# Reading a nanobody interface on the Campylobacterales HPt domain-containing protein

The target is the HPt domain-containing protein from Campylobacterales, and the binder is a nanobody; each chain is numbered sequentially as shown.

Target sequence: MKKELPYFDRCFIEMKEMFNLPDDIFFELNDAFFDIAFQQIELLRTALLQKDMEQLILHSHTLKGSSASLRHLTISNLSSEIEDHAKANEPFDYATAIYTLSQNLATLRSQYMNWKPHRQSTHP

Starting binder, the first parent: QVQLVETGGGLVQPGGSLRLSCTASGFGYPPDYATWYRQAPGKQRELVAVILIEFGRTNYTDSVRGRFTISRDNTKNMVYLQMNSLKPEDTAVYYCNVNLDESWGQGTQVTVSS

Modelled complex:
């Protein structure tokens, strides 16, 4: 069985190939992404409790864009699903969708936090 | 259809200054960050500066740190690169980019020569 590269190795290689993105900038952009993204999750939860569809749209849109720009497509696709249903004002299980988004984001951050020190120590 | 238009390039003497401007349109999202890249003849395009819009934080490559300043005007959707103390090594075509989009503009030529 062939071993695949860890997610952040693949992401880093892609960004280097497409944009010649320096290591420290890749780290800085992802650090900032996770700080903002967890704030957006809390804002989505608040918007749902208040039944505020405008805020659901706003915060899902923000997370969709920021994740897409860094090629975190699972996060972007989950955010897009929330945004699309909120815009259409359709019945949808927002609570489950926001929970799923939050869990995927937490897993992604854990992968990043484990990967980052290893990358820095083996590629100074 | 993202569109990026760079302006403000030109010929300057070493030690001189230029201010580059970038307009970006066609995004479905507000930008999270903007970058300036440059490409000298025969070299790979390289990042010069980045601004993280939410935090107002900036970063630069070492070769330009302290000489170049990236900034933006939210009211006009404009990104700028103020370039001071220019050196012949800064000669390149300069490109802006927003949110690391795969689309690139034509760029603007900066030539630093005595």
């Amino acid at each position: 069985m062939k071993k695949e590269l860890p997610y952040f190795d693949r992401c880093f290689i892609e960004m280097k190939e497409m944009f010649n993105l320096p290591d420290d900038i890749f780290f800085e952009l992802n650090d900032a992404f996770f700080d903002i993204a967890f704030q957006q999750i809390e804002l989505l939860r608040t918007a749902l409790l208040q039944k505020d569809m405008e805020q659901l749209i706003l915060h899902s849109h923000t997370l969709k864009g920021s994740s897409a720009s860094l090629r975190h497509l699972t996060i972007s696709n989950l955010s897009s699903e929330i945004e699309d249903h909120a815009k259409a004002n359709e019945p949808f299980d927002y609570a489950t969708a926001i929970y799923t988004l939050s869990q995927n984001l937490a897993t992604l951050r854990s992968q990043y936090m484990n990967w980052k020190p290893h990358r820095q120590s083996t590629h100074p | 259809q993202v569109q990026l238009v760079e302006t403000g390039g030109g010929l300057v003497q070493p030690g001189g200054s230029l201010r580059l401007s970038c307009t970006a349109s066609g995004f479905g999202y507000p930008p999270d960050y903007a970058t300036w890249y440059r490409q000298a003849p025969g070299k790979q395009r390289e990042l010069v500066a980045v601004i993280l819009i939410e935090f107002g934080r900036t970063n630069y490559t070492d070769s330009v740190r302290g000489r170049f300043t990236i900034s933006r005007d939210n009211t006009k959707n404009m990104v700028y690169l103020q370039m001071n103390s220019l050196k012949p090594e800064d000669t390149a075509v300069y490109y802006c980019n927003v949110n690391l989009d795969e689309s690139w503009g034509q760029g603007t030529q900066v030539t630093v020569s005595s």

Every structure and outcome below is computed by models, and no experiment has yet tested any of them.

## CDR1, CDR2 and CDR3 across the helical face

Q: In the parent, CDR1 Tyr29 packs against target His61 and Gly65, CDR2 Leu52 against target Glu28 and Leu29, and CDR2 Asn59 against target Ile25 while hydrogen-bonding to target Glu28. What would you expect if Tyr29 to Trp, Leu52 to Asn and Asn59 to Gly were applied together and the mutant then tested against the target?

A: Expect much weaker binding, by prediction. The model cannot place this mutant reliably, so there are no new contacts to read. Asn is a polar replacement beside nonpolar Leu29, and Gly has no side chain to reach Glu28; either could plausibly hurt, but the three edits are not separated. The parent stays.

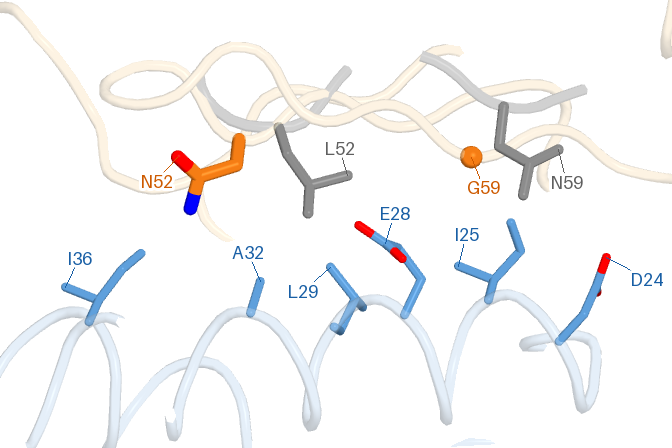
Leu52 to Asn and Asn59 to Gly, with the old side chains gray, the new ones orange and target residues including Ile25, Glu28 and Leu29 blue. Only one of the repeated predictions is pictured each time, with dashes for its possible hydrogen bonds; only those that persist from model to model count as bonds in the text.

Q: CDR2 Phe55 packs on target Ala32 and Ile36. CDR3 Leu100 packs on target Phe19 and Leu21, and its backbone hydrogen-bonds to target Arg71. Leu52 sits on Glu28 and Leu29, as before. Summarise the binding consequence of combining Leu52 to Val, Phe55 to Leu and Leu100 to Val.

A: Greatly reduced binding, according to the prediction. Again no dependable placement emerges. All three edits keep a nonpolar side chain but make it smaller, so lost contact area is a reasonable suspicion. Which position matters most cannot be told from this mutant, and the parent is unchanged.

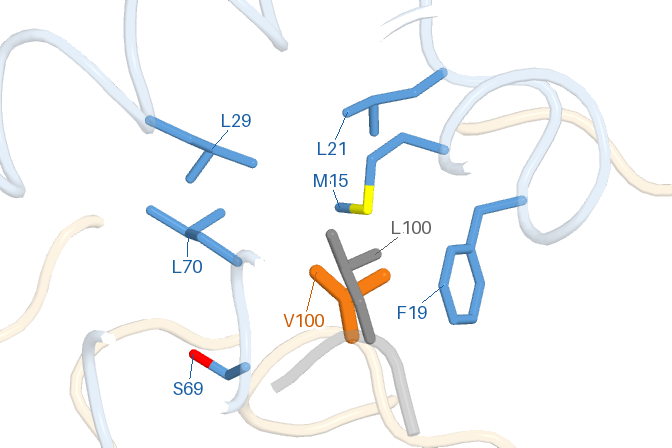
Leu100 to Val, shown with target residues including Phe19, Leu21 and Leu70.

Q: Now Tyr29, which rests on target His61 and Gly65, becomes Glu; Phe55, on target Ala32 and Ile36, becomes Ser; and Leu100, on target Phe19 and Leu21 with its backbone bond to Arg71, becomes Gly. Does this mutant bind the target less well than the parent?

A: Yes, far less well, in the model's estimate. The interface cannot be modelled with confidence. Ser and Gly offer little nonpolar surface to the target's Ile36 and Phe19, which may contribute, though the blame cannot be divided among the edits. The parent carries on.

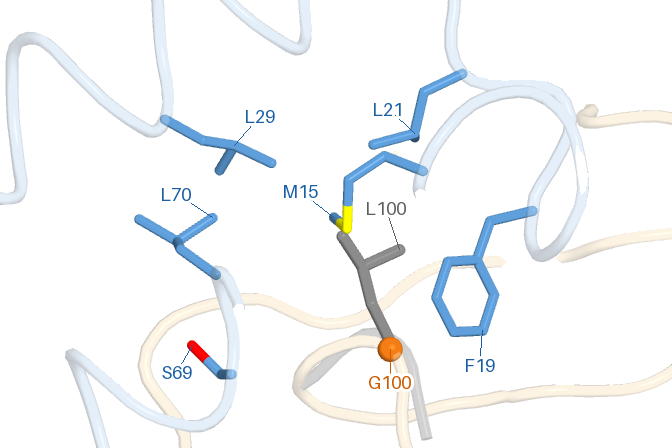
Leu100 to Gly, shown with target residues including Phe19, Leu21 and Leu70.

## The CDR1 loop

Q: CDR1 Tyr33 packs against target Leu29 and Leu70 and hydrogen-bonds to target Ser69. Classify the single edit Tyr33 to Met as affinity-enhancing, affinity-reducing or neutral toward the target.

A: Predicted neutral. Met33 still packs on Leu29 but gives up Leu70 and Ser69. Nearby, binder Tyr29 gains Ser66, Pro30 gains Thr62 and Pro31 gains Ala32, while Gly28 loses its backbone bond to His61, Gln44 loses Asn20 and Leu47 loses Ile25. Met is nonpolar, so it probably still suits Leu29. The edit is not carried forward.

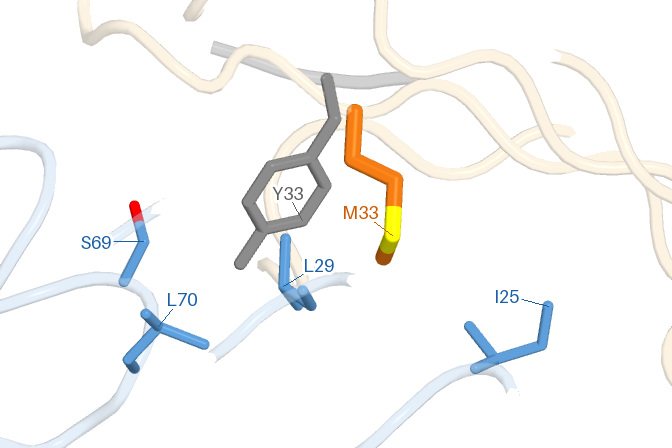
Tyr33 to Met, shown with target Ile25, Leu29, Ser69 and Leu70.

Q: Next door, CDR1 Pro30 makes no steady contact with the target. Could Pro30 to Thr give the binder a tighter hold?

A: No, the hold is expected to stay similar. Thr30 makes no steady contact either, which fits the small effect. The one recorded change is elsewhere: binder Leu52 no longer packs on target Leu29. The parent keeps Pro30.

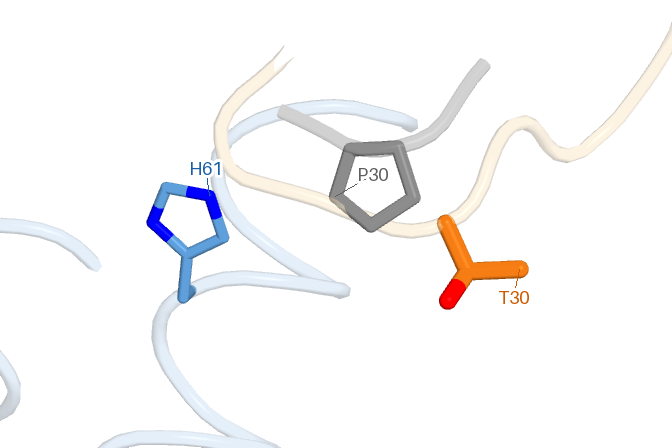
Pro30 to Thr, shown with target His61.

## Polar positions in all three loops

Q: CDR1 Asp32 packs on target Ser66, CDR2 Asn59 packs on target Ile25 and hydrogen-bonds to Glu28, and CDR3 Asn99 packs on target Ser69. If we swap in Asp32 to His, Asn59 to Lys and Asn99 to Leu, does the binder hold onto the target any differently?

A: Not really; the predicted hold is about the same. The binder does shift its position. His32 stays on Ser66, Lys59 packs on Ile25 and Glu28, and Leu99 moves to Phe19, where binder Asn97 joins it. Tyr33 now packs on Ser69 instead of hydrogen-bonding to it, and the contacts from Gly28 to His61 and from Gln44 to Asn20 disappear. Lys beside oppositely charged Glu28 is at least compatible chemistry. None of the three edits is kept.

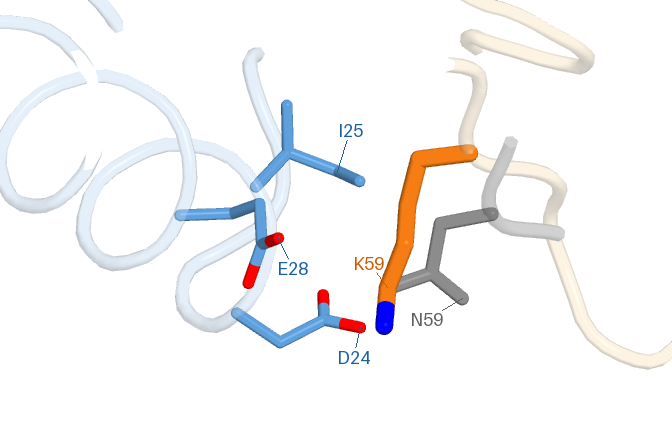
Asn59 to Lys, shown with target Asp24, Ile25 and Glu28.

Q: Pro30 has no steady target contact, Tyr33 packs on target Leu29 and Leu70 and hydrogen-bonds to Ser69, and CDR3 Asp101 only grazes target Phe19. What would you expect if Pro30 to Phe, Tyr33 to Gly and Asp101 to Glu were made together?

A: Expect much weaker binding, the model suggests. No trustworthy placement is found. Gly33 has no side chain to replace the ring over Leu29 and Leu70, a likely but unproven contributor, since the edits come as a set. The parent is retained.

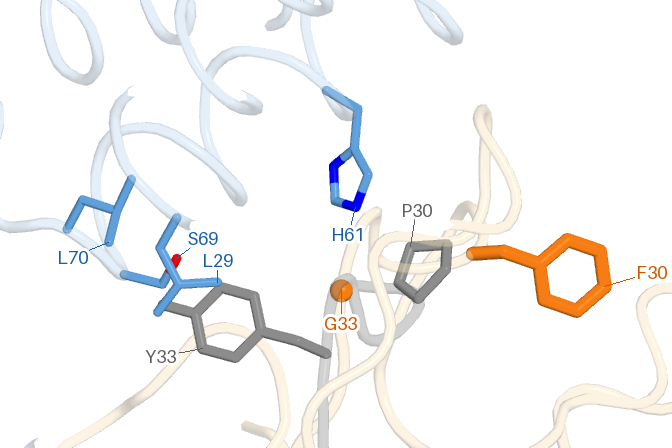
Tyr33 to Gly and Pro30 to Phe, shown with target Leu29, His61, Ser69 and Leu70.

## CDR1 beside His61 and Ser66

Q: Tyr29 packs on target His61 and Gly65. Summarise the binding consequence of Tyr29 to Gln alone.

A: Essentially unaltered binding, as predicted. Gln29 still packs on His61 and adds a hydrogen bond to it, but loses Gly65; the backbone bond from binder Gly28 to His61 also goes. The new polar contact may offset the lost ring. Tyr29 remains in the parent.

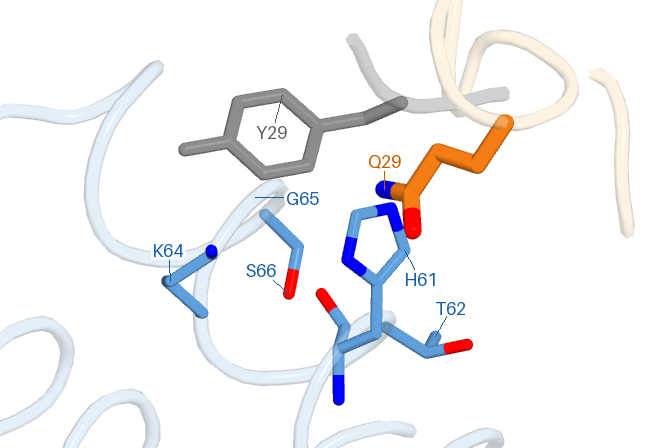
Tyr29 to Gln, shown with target residues including His61, Gly65 and Ser66.

Q: Asp32 packs on target Ser66, close to a nonpolar stretch of the target. Does the Asp32 to Phe mutant bind less well than the parent?

A: No, it is predicted to bind better. Phe32 keeps Ser66 and also packs on target Ala32, Phe33 and Ile36. Binder Tyr33 exchanges its hydrogen bond to Ser69 for packing on it, Asn59 now packs on Glu28, and Leu52 leaves Glu28. The likely reason is that a nonpolar aromatic ring suits this nonpolar patch better than a charged Asp. Phe32 is carried forward, and this mutant becomes the parent.

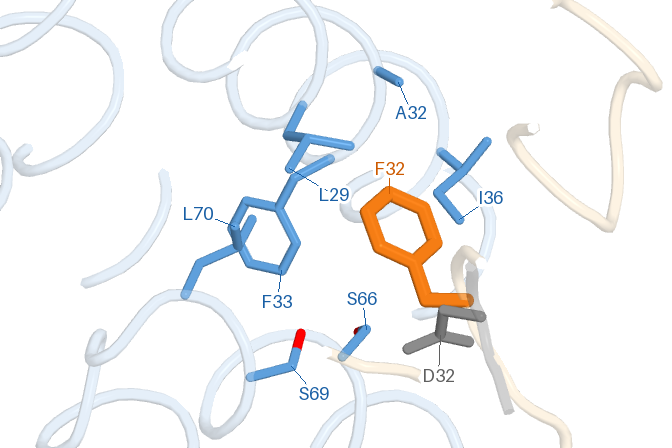
Asp32 to Phe, shown with target residues including Ala32, Phe33, Ile36 and Ser66.

## The CDR3 tip and the CDR2 floor

Q: Asn99 packs on target Ser69. Classify Asn99 to Asp, made alone, as affinity-enhancing, affinity-reducing or neutral.

A: Neutral, by prediction. Asp99 also packs on Ser69, and the only listed loss is binder Asn59 packing on Glu28. Asn and Asp are similar in size and both polar, which may be why little changes. The parent keeps Asn99.

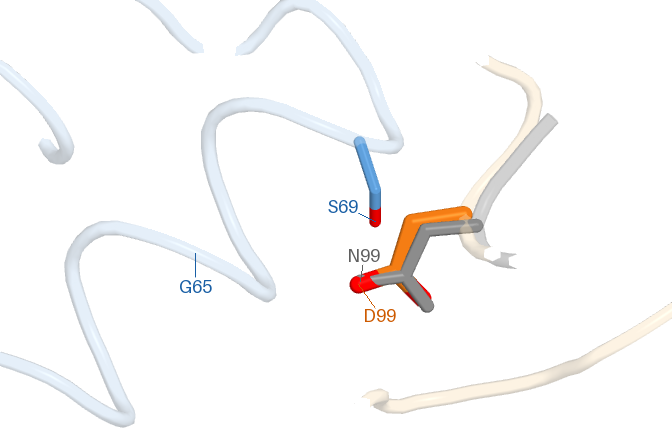
Asn99 to Asp, shown with target Gly65 and Ser69.

Q: CDR2 Val50 packs on target Ile25, with target Glu28 nearby. Could Val50 to Glu give the binder a tighter hold?

A: No, a much looser hold is predicted. Glu50 still touches Ile25, but its negative charge now lies close to that of Glu28, and repulsion is the probable cause. Binder Phe32 also loses target Phe33, and Tyr33 loses its packing on Ser69 and its hydrogen bond to that residue's backbone; Leu100 gains Met15. The parent keeps Val50.

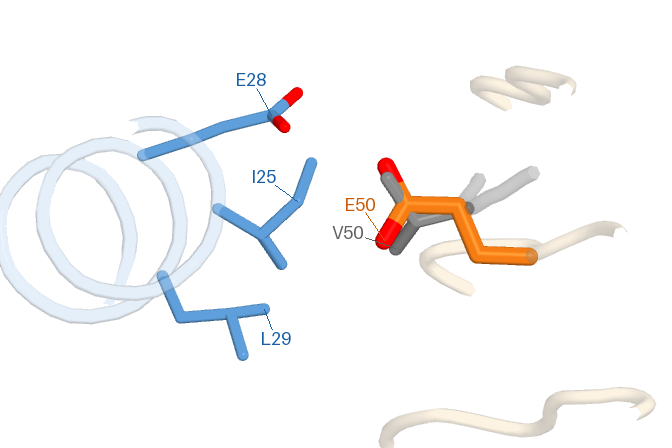
Val50 to Glu, shown with target Ile25, Glu28 and Leu29.

Q: Asn99 packs on target Ser69, Leu100 on target Phe19 and Leu21, and CDR3 Glu102 on target Met18. If we swap in Asn99 to Leu, Leu100 to Trp and Glu102 to Ile, does the binder hold on any differently?

A: Yes, it is predicted to lose hold. Leu99 turns to Phe19, Trp100 lands on Gly65 and Ala68, and Ile102 stays on Met18. The bulk of Trp may not fit where Leu100 sat, but the edits are not tested apart. All three are dropped.

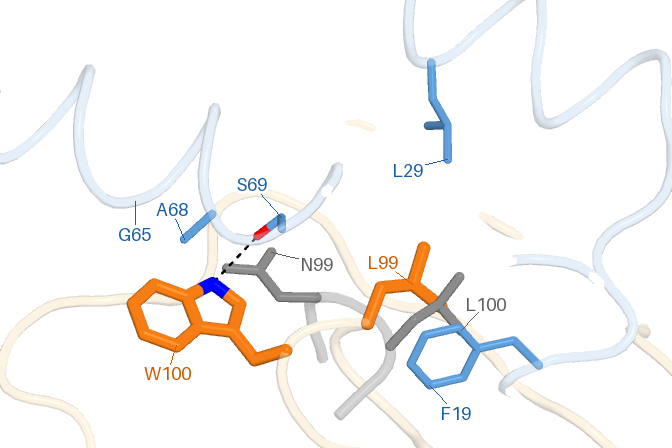
Leu100 to Trp and Asn99 to Leu, with the old binder laid onto the new pose and target residues including Phe19, Gly65, Ala68 and Ser69.

Q: In the current parent, Tyr29 packs on target His61 and Gly65 with a backbone hydrogen bond to His61, Leu52 packs on Leu29 and Ala32, and Phe55 packs on Ile36. What would you expect from Tyr29 to Gln, Leu52 to Arg and Phe55 to Arg together?

A: Expect weaker binding, in all likelihood. Gln29 keeps its packing but not the backbone bond. Arg52 forms a salt bridge with Glu28 and still packs on Leu29 and Ala32, whereas Arg55 leaves Ile36 and only skims Gln39. Binder Phe32 swaps Phe33 for Thr62 and Gly65, Tyr33 loses its bond to the Ser69 backbone, and Asn99 trades packing on Ser69 for a backbone bond to it. A charged Arg in place of a nonpolar ring near Ile36 may outweigh the salt bridge, though the set cannot prove it. The parent stands.

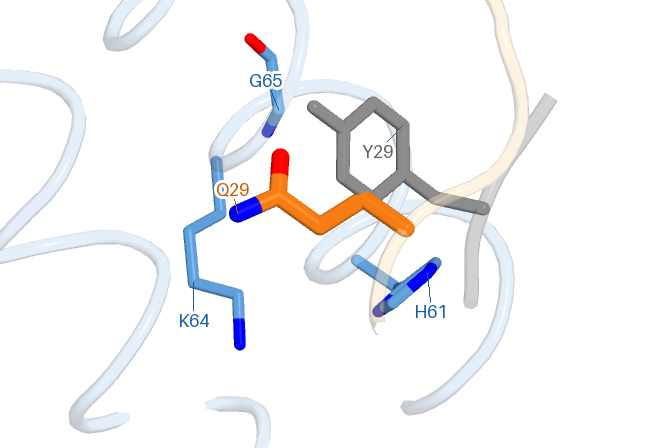
Tyr29 to Gln, shown with target His61, Lys64 and Gly65.

Q: CDR2 Thr58 merely grazes target Glu28. Summarise the binding consequence of Thr58 to Ile.

A: Reduced binding is predicted. Ile58 has no steady target contact. Elsewhere, binder Phe32 exchanges Phe33 for Thr62, Leu52 exchanges Ala32 for Glu28, and Tyr33 loses its bond to the Ser69 backbone. These contacts do not clearly explain the loss. Thr58 stays in the parent.

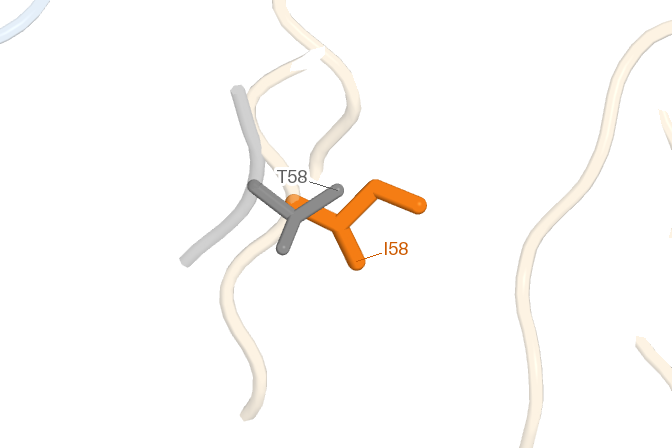
Thr58 to Ile, with no target residue close enough to be drawn.

## CDR2 at Ile36, then CDR1 and CDR3

Q: Phe55 packs on target Ile36. Does the Phe55 to Leu mutant bind less well than the parent?

A: No, it binds better, the model predicts. Leu55 keeps the contact with Ile36, and Asn59 gives up its packing on Glu28. Leu is nonpolar and so suits Ile36, but the contacts do not show why it should beat Phe. The edit is kept; the parent now carries Phe32 and Leu55.

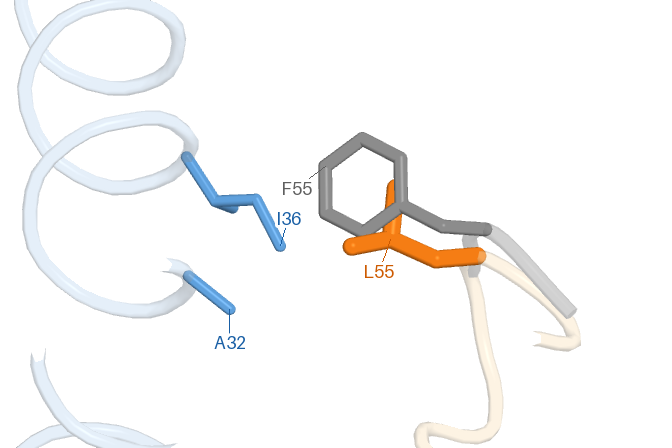
Phe55 to Leu, shown with target Ala32 and Ile36.

Q: Gly28 grazes target His61. Tyr33 packs on target Leu29, Ser69 and Leu70 and hydrogen-bonds to the backbone of Ser69. Asn99 packs on Ser69. Classify the combination of Gly28 to Thr, Tyr33 to Phe and Asn99 to Asp.

A: Affinity-enhancing, as predicted. Thr28 hydrogen-bonds to His61, Phe33 keeps Leu29 and Leu70 but leaves Ser69, and Asp99 stays on Ser69. Leu100 gains Met15 and Glu102 gains a salt bridge with Arg71, while Pro30 leaves His61 and Leu52 leaves Leu29. The new polar contacts may help, but no single edit can claim the gain. All three join Phe32 and Leu55 in the new parent.

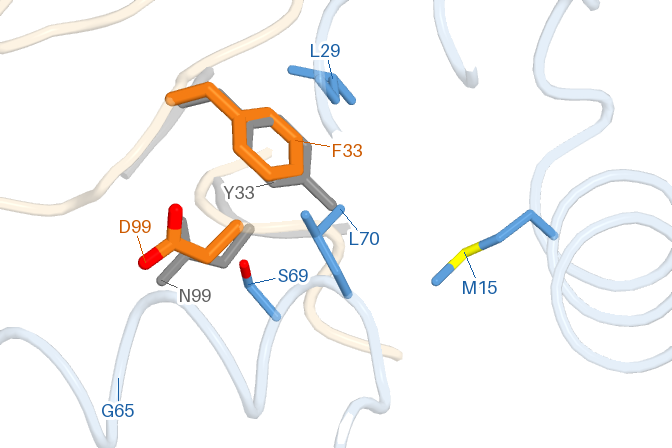
Tyr33 to Phe and Asn99 to Asp, shown with target residues including Leu29, Ser69 and Leu70.

Q: Leu100 now packs on target Met15 and Phe19, with its backbone hydrogen-bonded to Arg71. Could Leu100 to Val, on its own, give a tighter hold?

A: No, a much looser hold is predicted. Val100 still packs on Met15 and Phe19 and touches Arg71, but the backbone bond is gone. The shorter side chain and that missing bond may both matter, though they may not account for so large a drop. Leu100 stays.

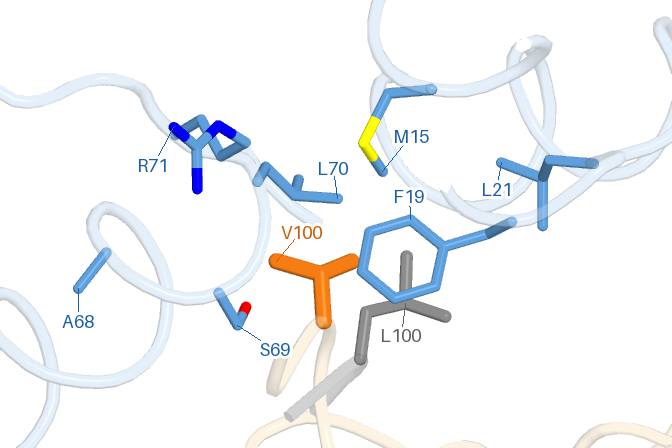
Leu100 to Val, shown with target residues including Met15, Phe19 and Arg71.

## The whole interface

The best design overall is the last parent, with Thr28, Phe32, Phe33, Leu55 and Asp99. It is predicted to bind far better than the starting binder.

Best design: QVQLVETGGGLVQPGGSLRLSCTASGFTYPPFFATWYRQAPGKQRELVAVILIELGRTNYTDSVRGRFTISRDNTKNMVYLQMNSLKPEDTAVYYCNVDLDESWGQGTQVTVSS

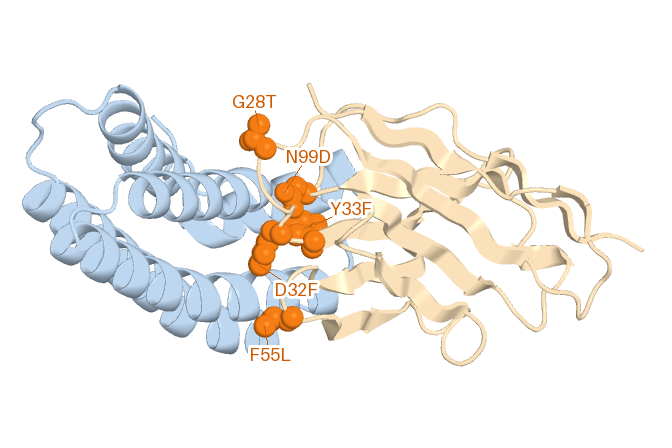
The whole final complex, with the target pale blue, the binder pale orange and the side chains that differ from the start as orange spheres.

## What this target wants from a binder

The predictions favor nonpolar side chains over the target's Leu29, Ala32, Phe33, Ile36 and Leu70. At binder position 32 an aromatic Phe is the clearest gain. Position 33 accepts Tyr or Met alike, and Phe does well within a winning set; Gly appears only in a failed one. Position 55 favors Leu over Phe once Phe32 is present, while Ser and Arg there occur only in losing sets.

Leu100 looks hard to replace: Val alone costs a great deal, and Gly and Trp appear only in losing combinations. Leu52 is probably worth keeping too, though no edit there is tested alone. At position 50, a small nonpolar Val is favored, and a negative charge near target Glu28 is best avoided.

Polar contacts suit the edges. Thr28 may help at His61, position 29 tolerates Gln in place of Tyr, and Asn or Asp serves next to Ser69 at position 99. Asn59 faces Ile25 and Glu28, and Lys there is tolerated within a set. Glu102 is worth keeping for its modelled salt bridge with Arg71. Thr58 is also best left alone, even though its contacts do not say why.